The target is a phage ABA sandwich domain-containing protein from Pseudomonadota: MDDRELLELAAKAAGIVVQWKEDGRSFQVVRGLPFTWNPLTDDGDALRLAAGLCLNVLSSEACVVVEDEKGVECIEYFYGPEDYTSGWRRAIVRAAAAIGRAM

The starting antibody Fv, with its heavy chain (HC) and light chain (LC) each numbered sequentially, is: VH: QVQLVQSGAEVKKPGASVKVSCKASGYTFTDYHMHWVRQAPGQGLEWMGYIRPDDGGTGYHQNFKDRVTMTRDTSISTAYMELSRLRSDDTAVYYCARGLYPTGENPILAIWGQGTTVTVSS VL: DIVMSQSPSSLSASVGDRVTITCKSSQSLYDFLLKKNFLAWYQQKPGKSPKLLIYWASTRESGVPDRFSGSGSGTDFTLTISSLQPEDFATYYCQQWYSGITFGQGTKLEIK

Predicted structure:
Amino acid sequence: MDDRELLELAAKAAGIVVQWKEDGRSFQVVRGLPFTWNPLTDDGDALRLAAGLCLNVLSSEACVVVEDEKGVECIEYFYGPEDYTSGWRRAIVRAAAAIGRAM
Amino acid sequence: QVQLVQSGAEVKKPGASVKVSCKASGYTFTDYHMHWVRQAPGQGLEWMGYIRPDDGGTGYHQNFKDRVTMTRDTSISTAYMELSRLRSDDTAVYYCARGLYPTGENPILAIWGQGTTVTVSS
Amino acid sequence: DIVMSQSPSSLSASVGDRVTITCKSSQSLYDFLLKKNFLAWYQQKPGKSPKLLIYWASTRESGVPDRFSGSGSGTDFTLTISSLQPEDFATYYCQQWYSGITFGQGTKLEIK
């Protein structure tokens, strides 16, 4: 699943209509104003996505597990400490996308 | 058939750069992380780093981060590893390797390329 | 980096022998979140690429004969070949991916 498909499904789960610029950037329009929205690259967007969906985020030195009450479970493994935040964001988005696909 | 086919042997002088290619076939290239591992003559295996083919993101081992660049071309399902400022102790066989499961789920190296011998000598 | 120490460095054995190779890590590879040990075993024959044998410490990869088994937890792991065959003479590597990715130095298994 490519990143655009992930973001569209994650947005669906969160009740967000994601839109795309010609250069591939993703954004949300709120009261007529565009705001960048990309939980794969923005820590705040990822945190708000996880919180809004009530996702459990459980982390160890080796991996992060993101799950919900209905049995959605997404795991990202770390290849080193450089991967922690990007792994968290990706696991959150994948879990949100799985919720969106089931809707 | 899942297959990783690497570029041919290289002979380089100290200070040069080498770029090794790894062409993937038999699976969806962007679904799996690609790893690079080297093996000096008579020595063990040394992990160098990985690339995420879907977005081009990379992570490099500390020992290589200043000299290695990993890239890919998704249109031809090919990963690349470039190592610069070569030294004689960079003489090794360089392997590409694919994980066992799709991206984000396993750093277990199930599928290996045939290896590319890089010799660095004056 | 997590240091992976294999023993012995080399081993001579005969066809039919039971062979045990050990791997010790400098820190625990057991993850309480997943309840799994982040350890794999590879076989490498001269001039060939490594071949995955065992992952999660004890799970055999598809196509690997059942004479190969992995065991252990935490810092101490064992690869066992229950009845050695001629094609099993190779170098064996353990590998962790709990923190970074590192390999043991290898154990060379030779014909006695």

All structures and binding effects described here are inferred by computation, not observed in an experiment.

What happens with threonine in place of HC Glu105, histidine in place of LC Asp31 and isoleucine in place of LC Leu33?

These mutations are expected to hurt badly, so the starting sequence remains the working design. There, LC Asp31 hydrogen-bonds to target Ser60, LC Leu33 rests against target Leu58, Ser59, Ser60 and Val65, and HC Glu105 grazes target Tyr77. The variant cannot be placed reliably on the target, leaving the cause unclear.

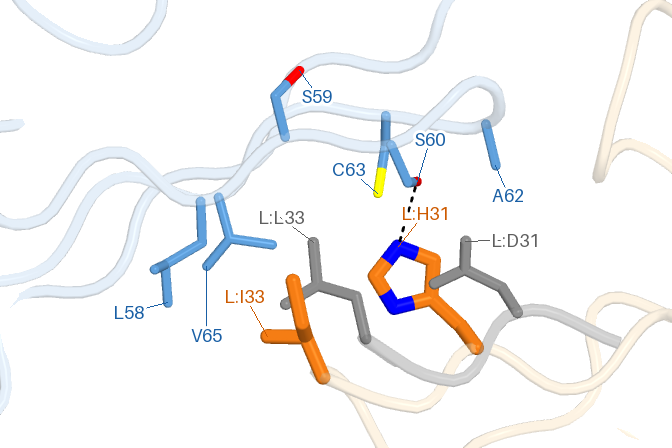
Isoleucine in place of LC Leu33 and histidine in place of LC Asp31 near target Leu58 and Ser60, with old side chains gray, new ones orange and target residues blue. The close-ups each come from a single predicted structure, whose polar contacts are dashed; the text goes by what most predictions agree on, which may be fewer bonds.

What about tyrosine in place of HC Arg52, alanine in place of HC Glu105 and glutamate in place of LC Phe38?

This set is also expected to hurt greatly, and yields no dependable structure. It removes a positive charge near target Arg90, but also the LC Phe38 ring that lies against target Ala62 and Tyr77. A charge in that nonpolar contact may be costly, though the trial does not isolate it.

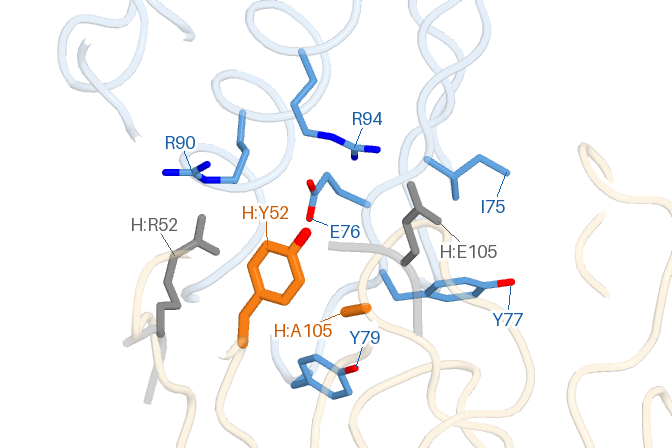
Alanine in place of HC Glu105 and tyrosine in place of HC Arg52, with target Tyr77, Tyr79 and Arg90.

How does tyrosine in place of LC Gly100 fare?

It is expected to help, and joins the working design. Glycine only brushes target Tyr79 and Gly80. Tyrosine lies along the target loop from Tyr79 to Glu82, with a backbone-to-backbone hydrogen bond to Tyr79 and another hydrogen bond to Glu82. A broad ring with a polar tip plausibly suits this stretch. Elsewhere, HC His35 gains a hydrogen bond to target Tyr79 and LC Phe32 meets target Ser60, while LC Ser99 lets go of target Glu61.

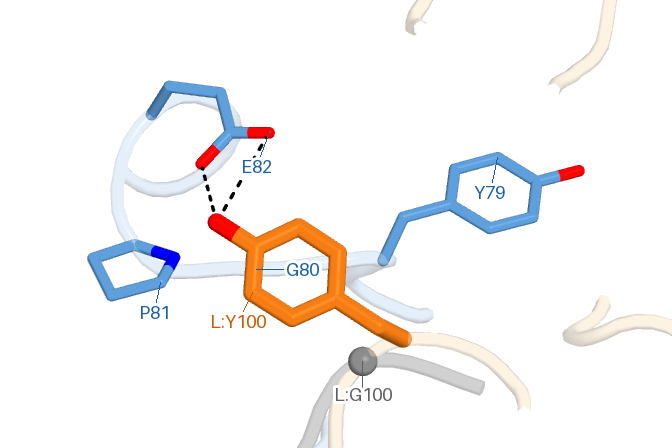
Tyrosine in place of LC Gly100 beside target Tyr79, Gly80, Pro81 and Glu82.

What comes of leucine in place of HC Gly104, serine in place of HC Asn106 and tyrosine in place of LC Gln27?

Little change is expected, and the mutations are not kept. HC Leu104 picks up packing against target Tyr77 as HC position 106 loses it, and LC Tyr27 hydrogen-bonds to target Glu61. The gains and the loss may offset each other.

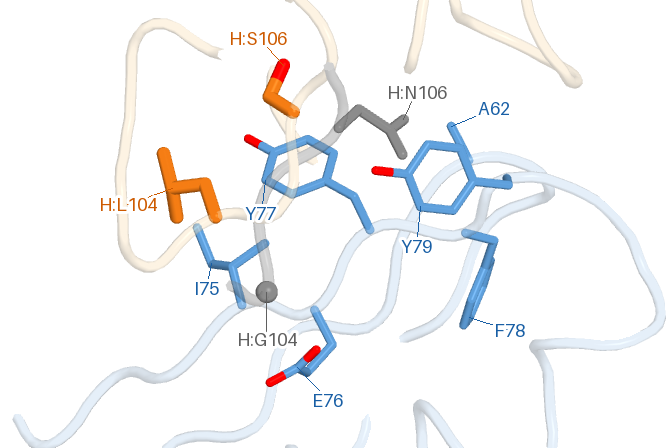
Leucine in place of HC Gly104 and serine in place of HC Asn106 around target Tyr77.

And serine in place of LC Asp31, leucine in place of LC Tyr98 and methionine in place of LC Tyr100?

Together they are expected to hurt severely. The original residues supply a hydrogen bond to target Ser60, packing against target Glu61 and Ala62, and the contacts along target Tyr79 to Glu82. With no trustworthy model of the new complex, the blame cannot be divided.

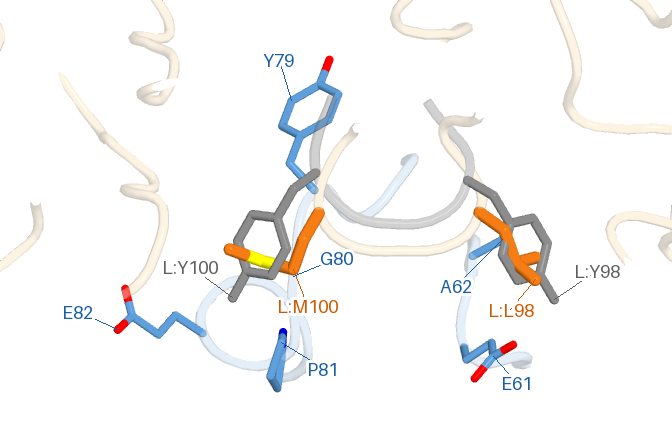
Methionine in place of LC Tyr100 and leucine in place of LC Tyr98, with target Glu61, Ala62 and Tyr79 to Glu82.

What follows from phenylalanine in place of HC Glu105, valine in place of LC Tyr98 and methionine in place of LC Tyr100?

Again the mutations are expected to hurt greatly, and the binder's placement is uncertain. HC Glu105 lies against target Tyr77 in the working design, so its replacement may contribute. This trial and the previous one both remove the two LC tyrosines, suggesting that at least one matters.

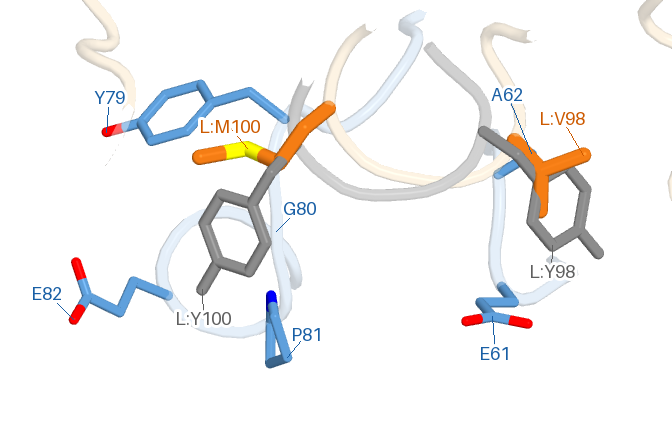
Methionine in place of LC Tyr100 and valine in place of LC Tyr98, with target Glu61, Ala62 and Tyr79 to Glu82.

How does the design respond to aspartate in place of HC Asn106 and tryptophan in place of LC Tyr98?

The pair is expected to hurt. Tryptophan still covers target Glu61 and Ala62, but aspartate gives up asparagine's packing against target Tyr77 and only skims Tyr79. That loss, or extra negative charge facing an acidic target, could be responsible, although the larger ring may also play a part.

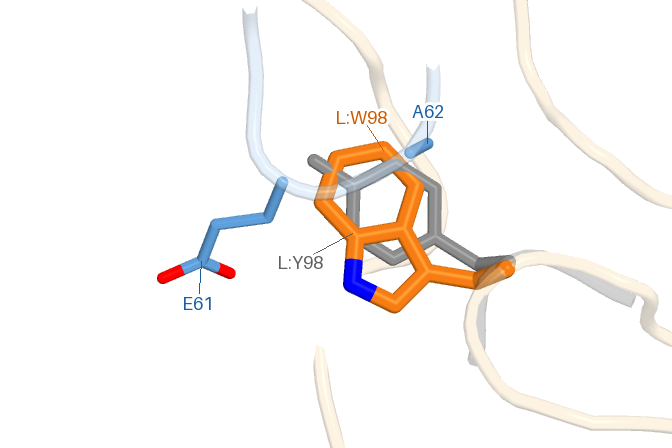
Tryptophan in place of LC Tyr98 beside target Glu61 and Ala62.

What does tryptophan in place of HC His33 do?

This single mutation is expected to hurt. Histidine both packs against target Tyr79 and hydrogen-bonds to it, whereas tryptophan makes no lasting target contact. HC His35 also loses its bond to that tyrosine, though HC Trp47 now touches it. The site appears to prefer the compact, polar ring.

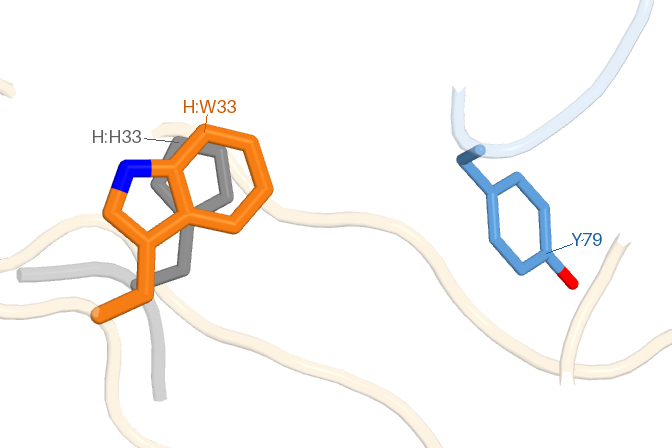
Tryptophan in place of HC His33 near target Tyr79.

What is the effect of arginine in place of LC Tyr98 and asparagine in place of LC Ser99?

They are expected to hurt. Arginine forms a salt bridge with target Glu61 but lacks tyrosine's packing against Glu61 and Ala62, while LC position 99 stays at the margin of the interface. A charge pair seems a poor substitute for the ring, though asparagine's share is unknown.

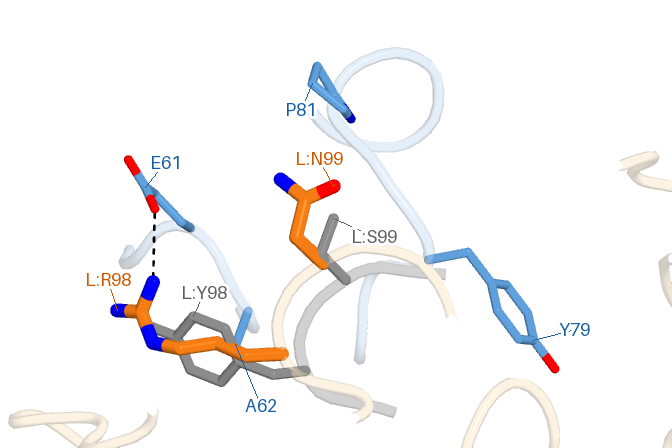
Arginine in place of LC Tyr98 and asparagine in place of LC Ser99, with target Glu61, Ala62, Tyr79 and Pro81.

How about alanine in place of HC Glu105 and arginine in place of LC Leu33?

This combination is expected to hurt a great deal, and no reliable complex emerges. LC Leu33 sits against target Leu58, Ser59 and Ser60, where a long, charged side chain may fit poorly. Shortening HC Glu105 could also cost contact with target Tyr77.

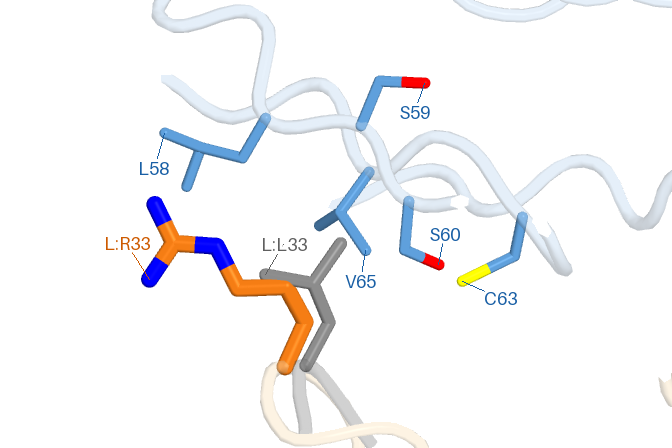
Arginine in place of LC Leu33 near target Leu58, Ser59, Ser60 and Val65.

What happens with lysine in place of HC Tyr101, serine in place of HC Asn106 and tyrosine in place of LC Gln27?

The three are expected to help, and all enter the working design. LC Tyr27 packs against target Glu61 and hydrogen-bonds to it, where glutamine hardly reached, and LC Tyr98 gains a bond to the same glutamate. HC Ser106 keeps contact with target Tyr77. Yet the same serine and tyrosine gave no gain alongside HC Leu104, and neither residue at HC position 101 holds a target contact, so the contacts do not fully explain the result.

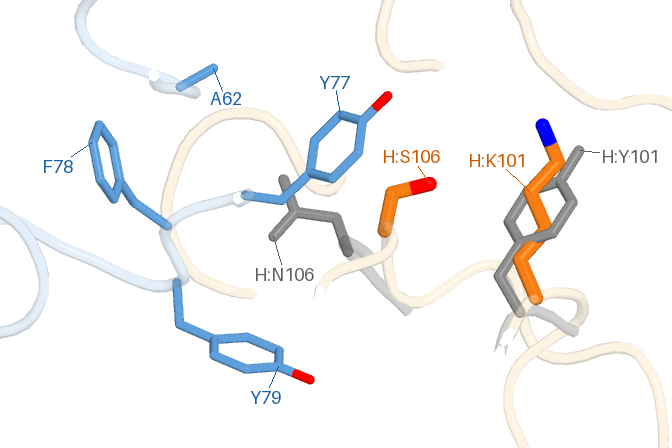
Serine in place of HC Asn106 and lysine in place of HC Tyr101, with target Ala62, Tyr77 and Tyr79.

Does glycine in place of LC Ser99 help or hurt?

It is expected to hurt. Both residues merely graze target Tyr79, but other contacts disappear: the hydrogen bonds from HC His35 to target Tyr79 and from LC Tyr98 to target Glu61, and LC Phe32's packing against target Ser60. Glycine's flexibility may loosen a loop that positions its neighbors.

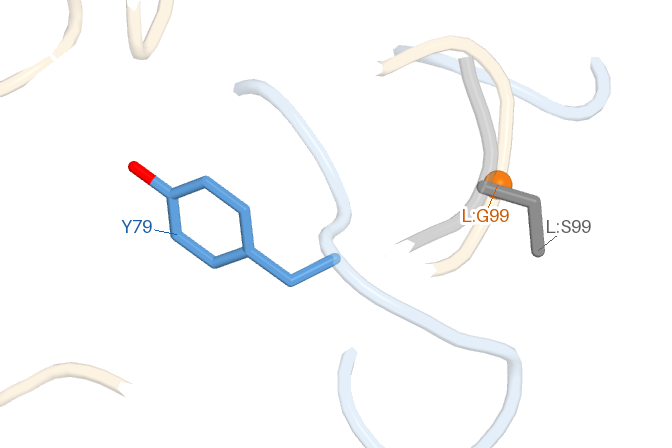
Glycine in place of LC Ser99 near target Tyr79.

What results from glutamine in place of LC Tyr27, histidine in place of LC Asp31 and isoleucine in place of LC Leu33?

The set is expected to hurt badly. Glutamine loses target Glu61, and isoleucine retains only target Leu58, while histidine spreads over target Leu58 to Ser60 and bonds to the Leu58 backbone. The binder shifts, and HC His33 and His35 lose their bonds to target Tyr79. The same histidine and isoleucine appear in the first trial, which casts suspicion on that pair.

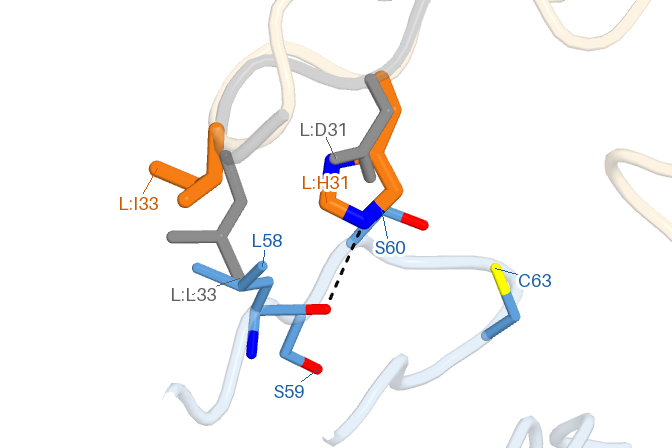
Isoleucine in place of LC Leu33 and histidine in place of LC Asp31 near target Leu58 to Ser60, with the old binder overlaid on the new pose.

And alanine in place of HC Gly104?

It is expected to make little difference, so glycine stays. The added methyl group only brushes target Tyr77, and HC Ser106 loses its packing there. Alanine may be too short to add useful contact.

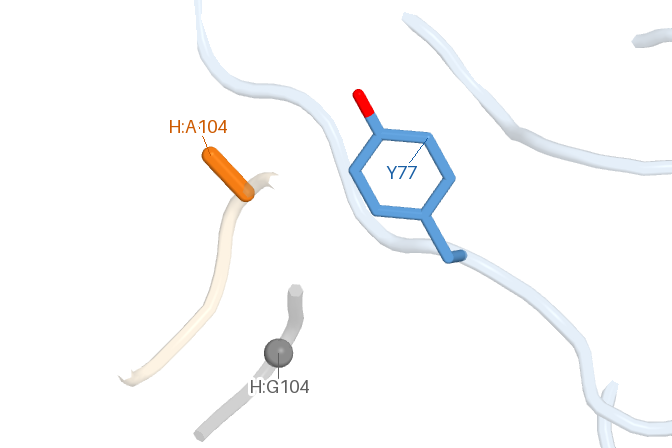
Alanine in place of HC Gly104 near target Tyr77, with the old binder overlaid on the new pose.

How do leucine in place of HC Gly104 and threonine in place of LC Asp31 fare?

They are expected to help, and both are carried forward. Leucine now reaches target Cys63 and Ile75, nonpolar strand residues that suit its side chain. Threonine gives up the hydrogen bond to target Ser60, which also loses LC Phe32 and Leu33. Target Tyr77 loses HC Ser106 but gains packing from HC Pro107 and LC Trp97, the latter adding a backbone hydrogen bond. Since leucine brought no net gain in an earlier combination, any benefit from it may depend on context.

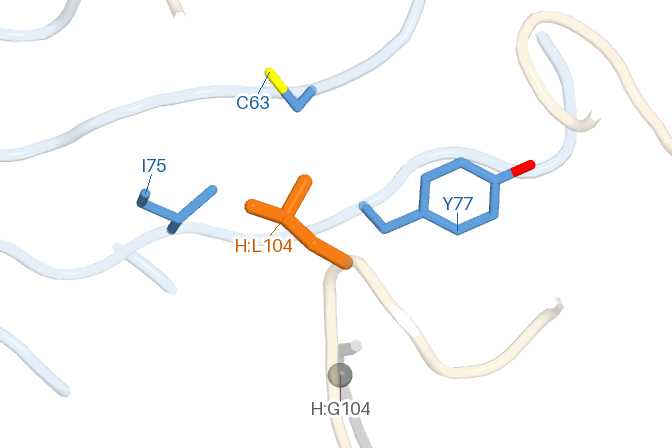
Leucine in place of HC Gly104 with target Cys63, Ile75 and Tyr77, the old binder overlaid on the new pose.

What about alanine in place of HC Tyr50, alanine in place of HC Leu104 and isoleucine in place of LC Tyr100?

These are expected to hurt severely, and the complex cannot be modelled with confidence. Both tyrosines press against target Tyr79, and the leucine covers target Cys63 and Ile75. Shrinking all three probably removes too much packing.

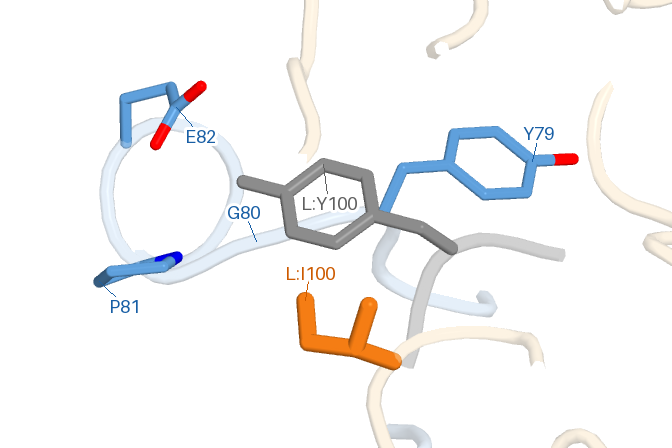
Isoleucine in place of LC Tyr100 beside target Tyr79 to Glu82.

Which design ranks best overall?

It carries HC Lys101, Leu104 and Ser106 with LC Tyr27, Thr31 and Tyr100, and is predicted to bind far better than the start: VH: QVQLVQSGAEVKKPGASVKVSCKASGYTFTDYHMHWVRQAPGQGLEWMGYIRPDDGGTGYHQNFKDRVTMTRDTSISTAYMELSRLRSDDTAVYYCARGLKPTLESPILAIWGQGTTVTVSS VL: DIVMSQSPSSLSASVGDRVTITCKSSYSLYTFLLKKNFLAWYQQKPGKSPKLLIYWASTRESGVPDRFSGSGSGTDFTLTISSLQPEDFATYYCQQWYSYITFGQGTKLEIK

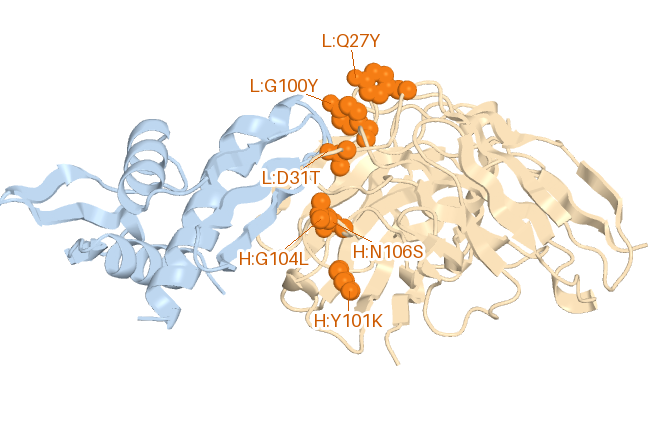
The whole final complex, target pale blue and binder pale orange, with side chains that differ from the start as orange spheres.

What does this target want from a binder?

The predictions favor surrounding target Tyr79 with hydrogen-bonding histidines at HC 33 and 35, backed by HC Tyr50 and Pro107. Tyrosine at LC 100, the one mutation shown to be favorable by itself in these predictions, extends that contact to target Glu82. Around target Glu61, they favor tyrosines at LC 27 and 98, which offer both packing and hydrogen bonds. The target's strands suit nonpolar side chains: LC Leu33 against Leu58 and Val65, LC Leu34 and HC Leu104 against Cys63, and LC Phe38 and Trp97 against Tyr77.

The predictions disfavor tryptophan at HC 33 and glycine at LC 99. Less certainly, because the mutations come in groups, they also disfavor charges at LC 33, 38 or 98, histidine at LC 31 paired with isoleucine at LC 33, and nonaromatic replacements for the tyrosines at HC 50, LC 98 and LC 100.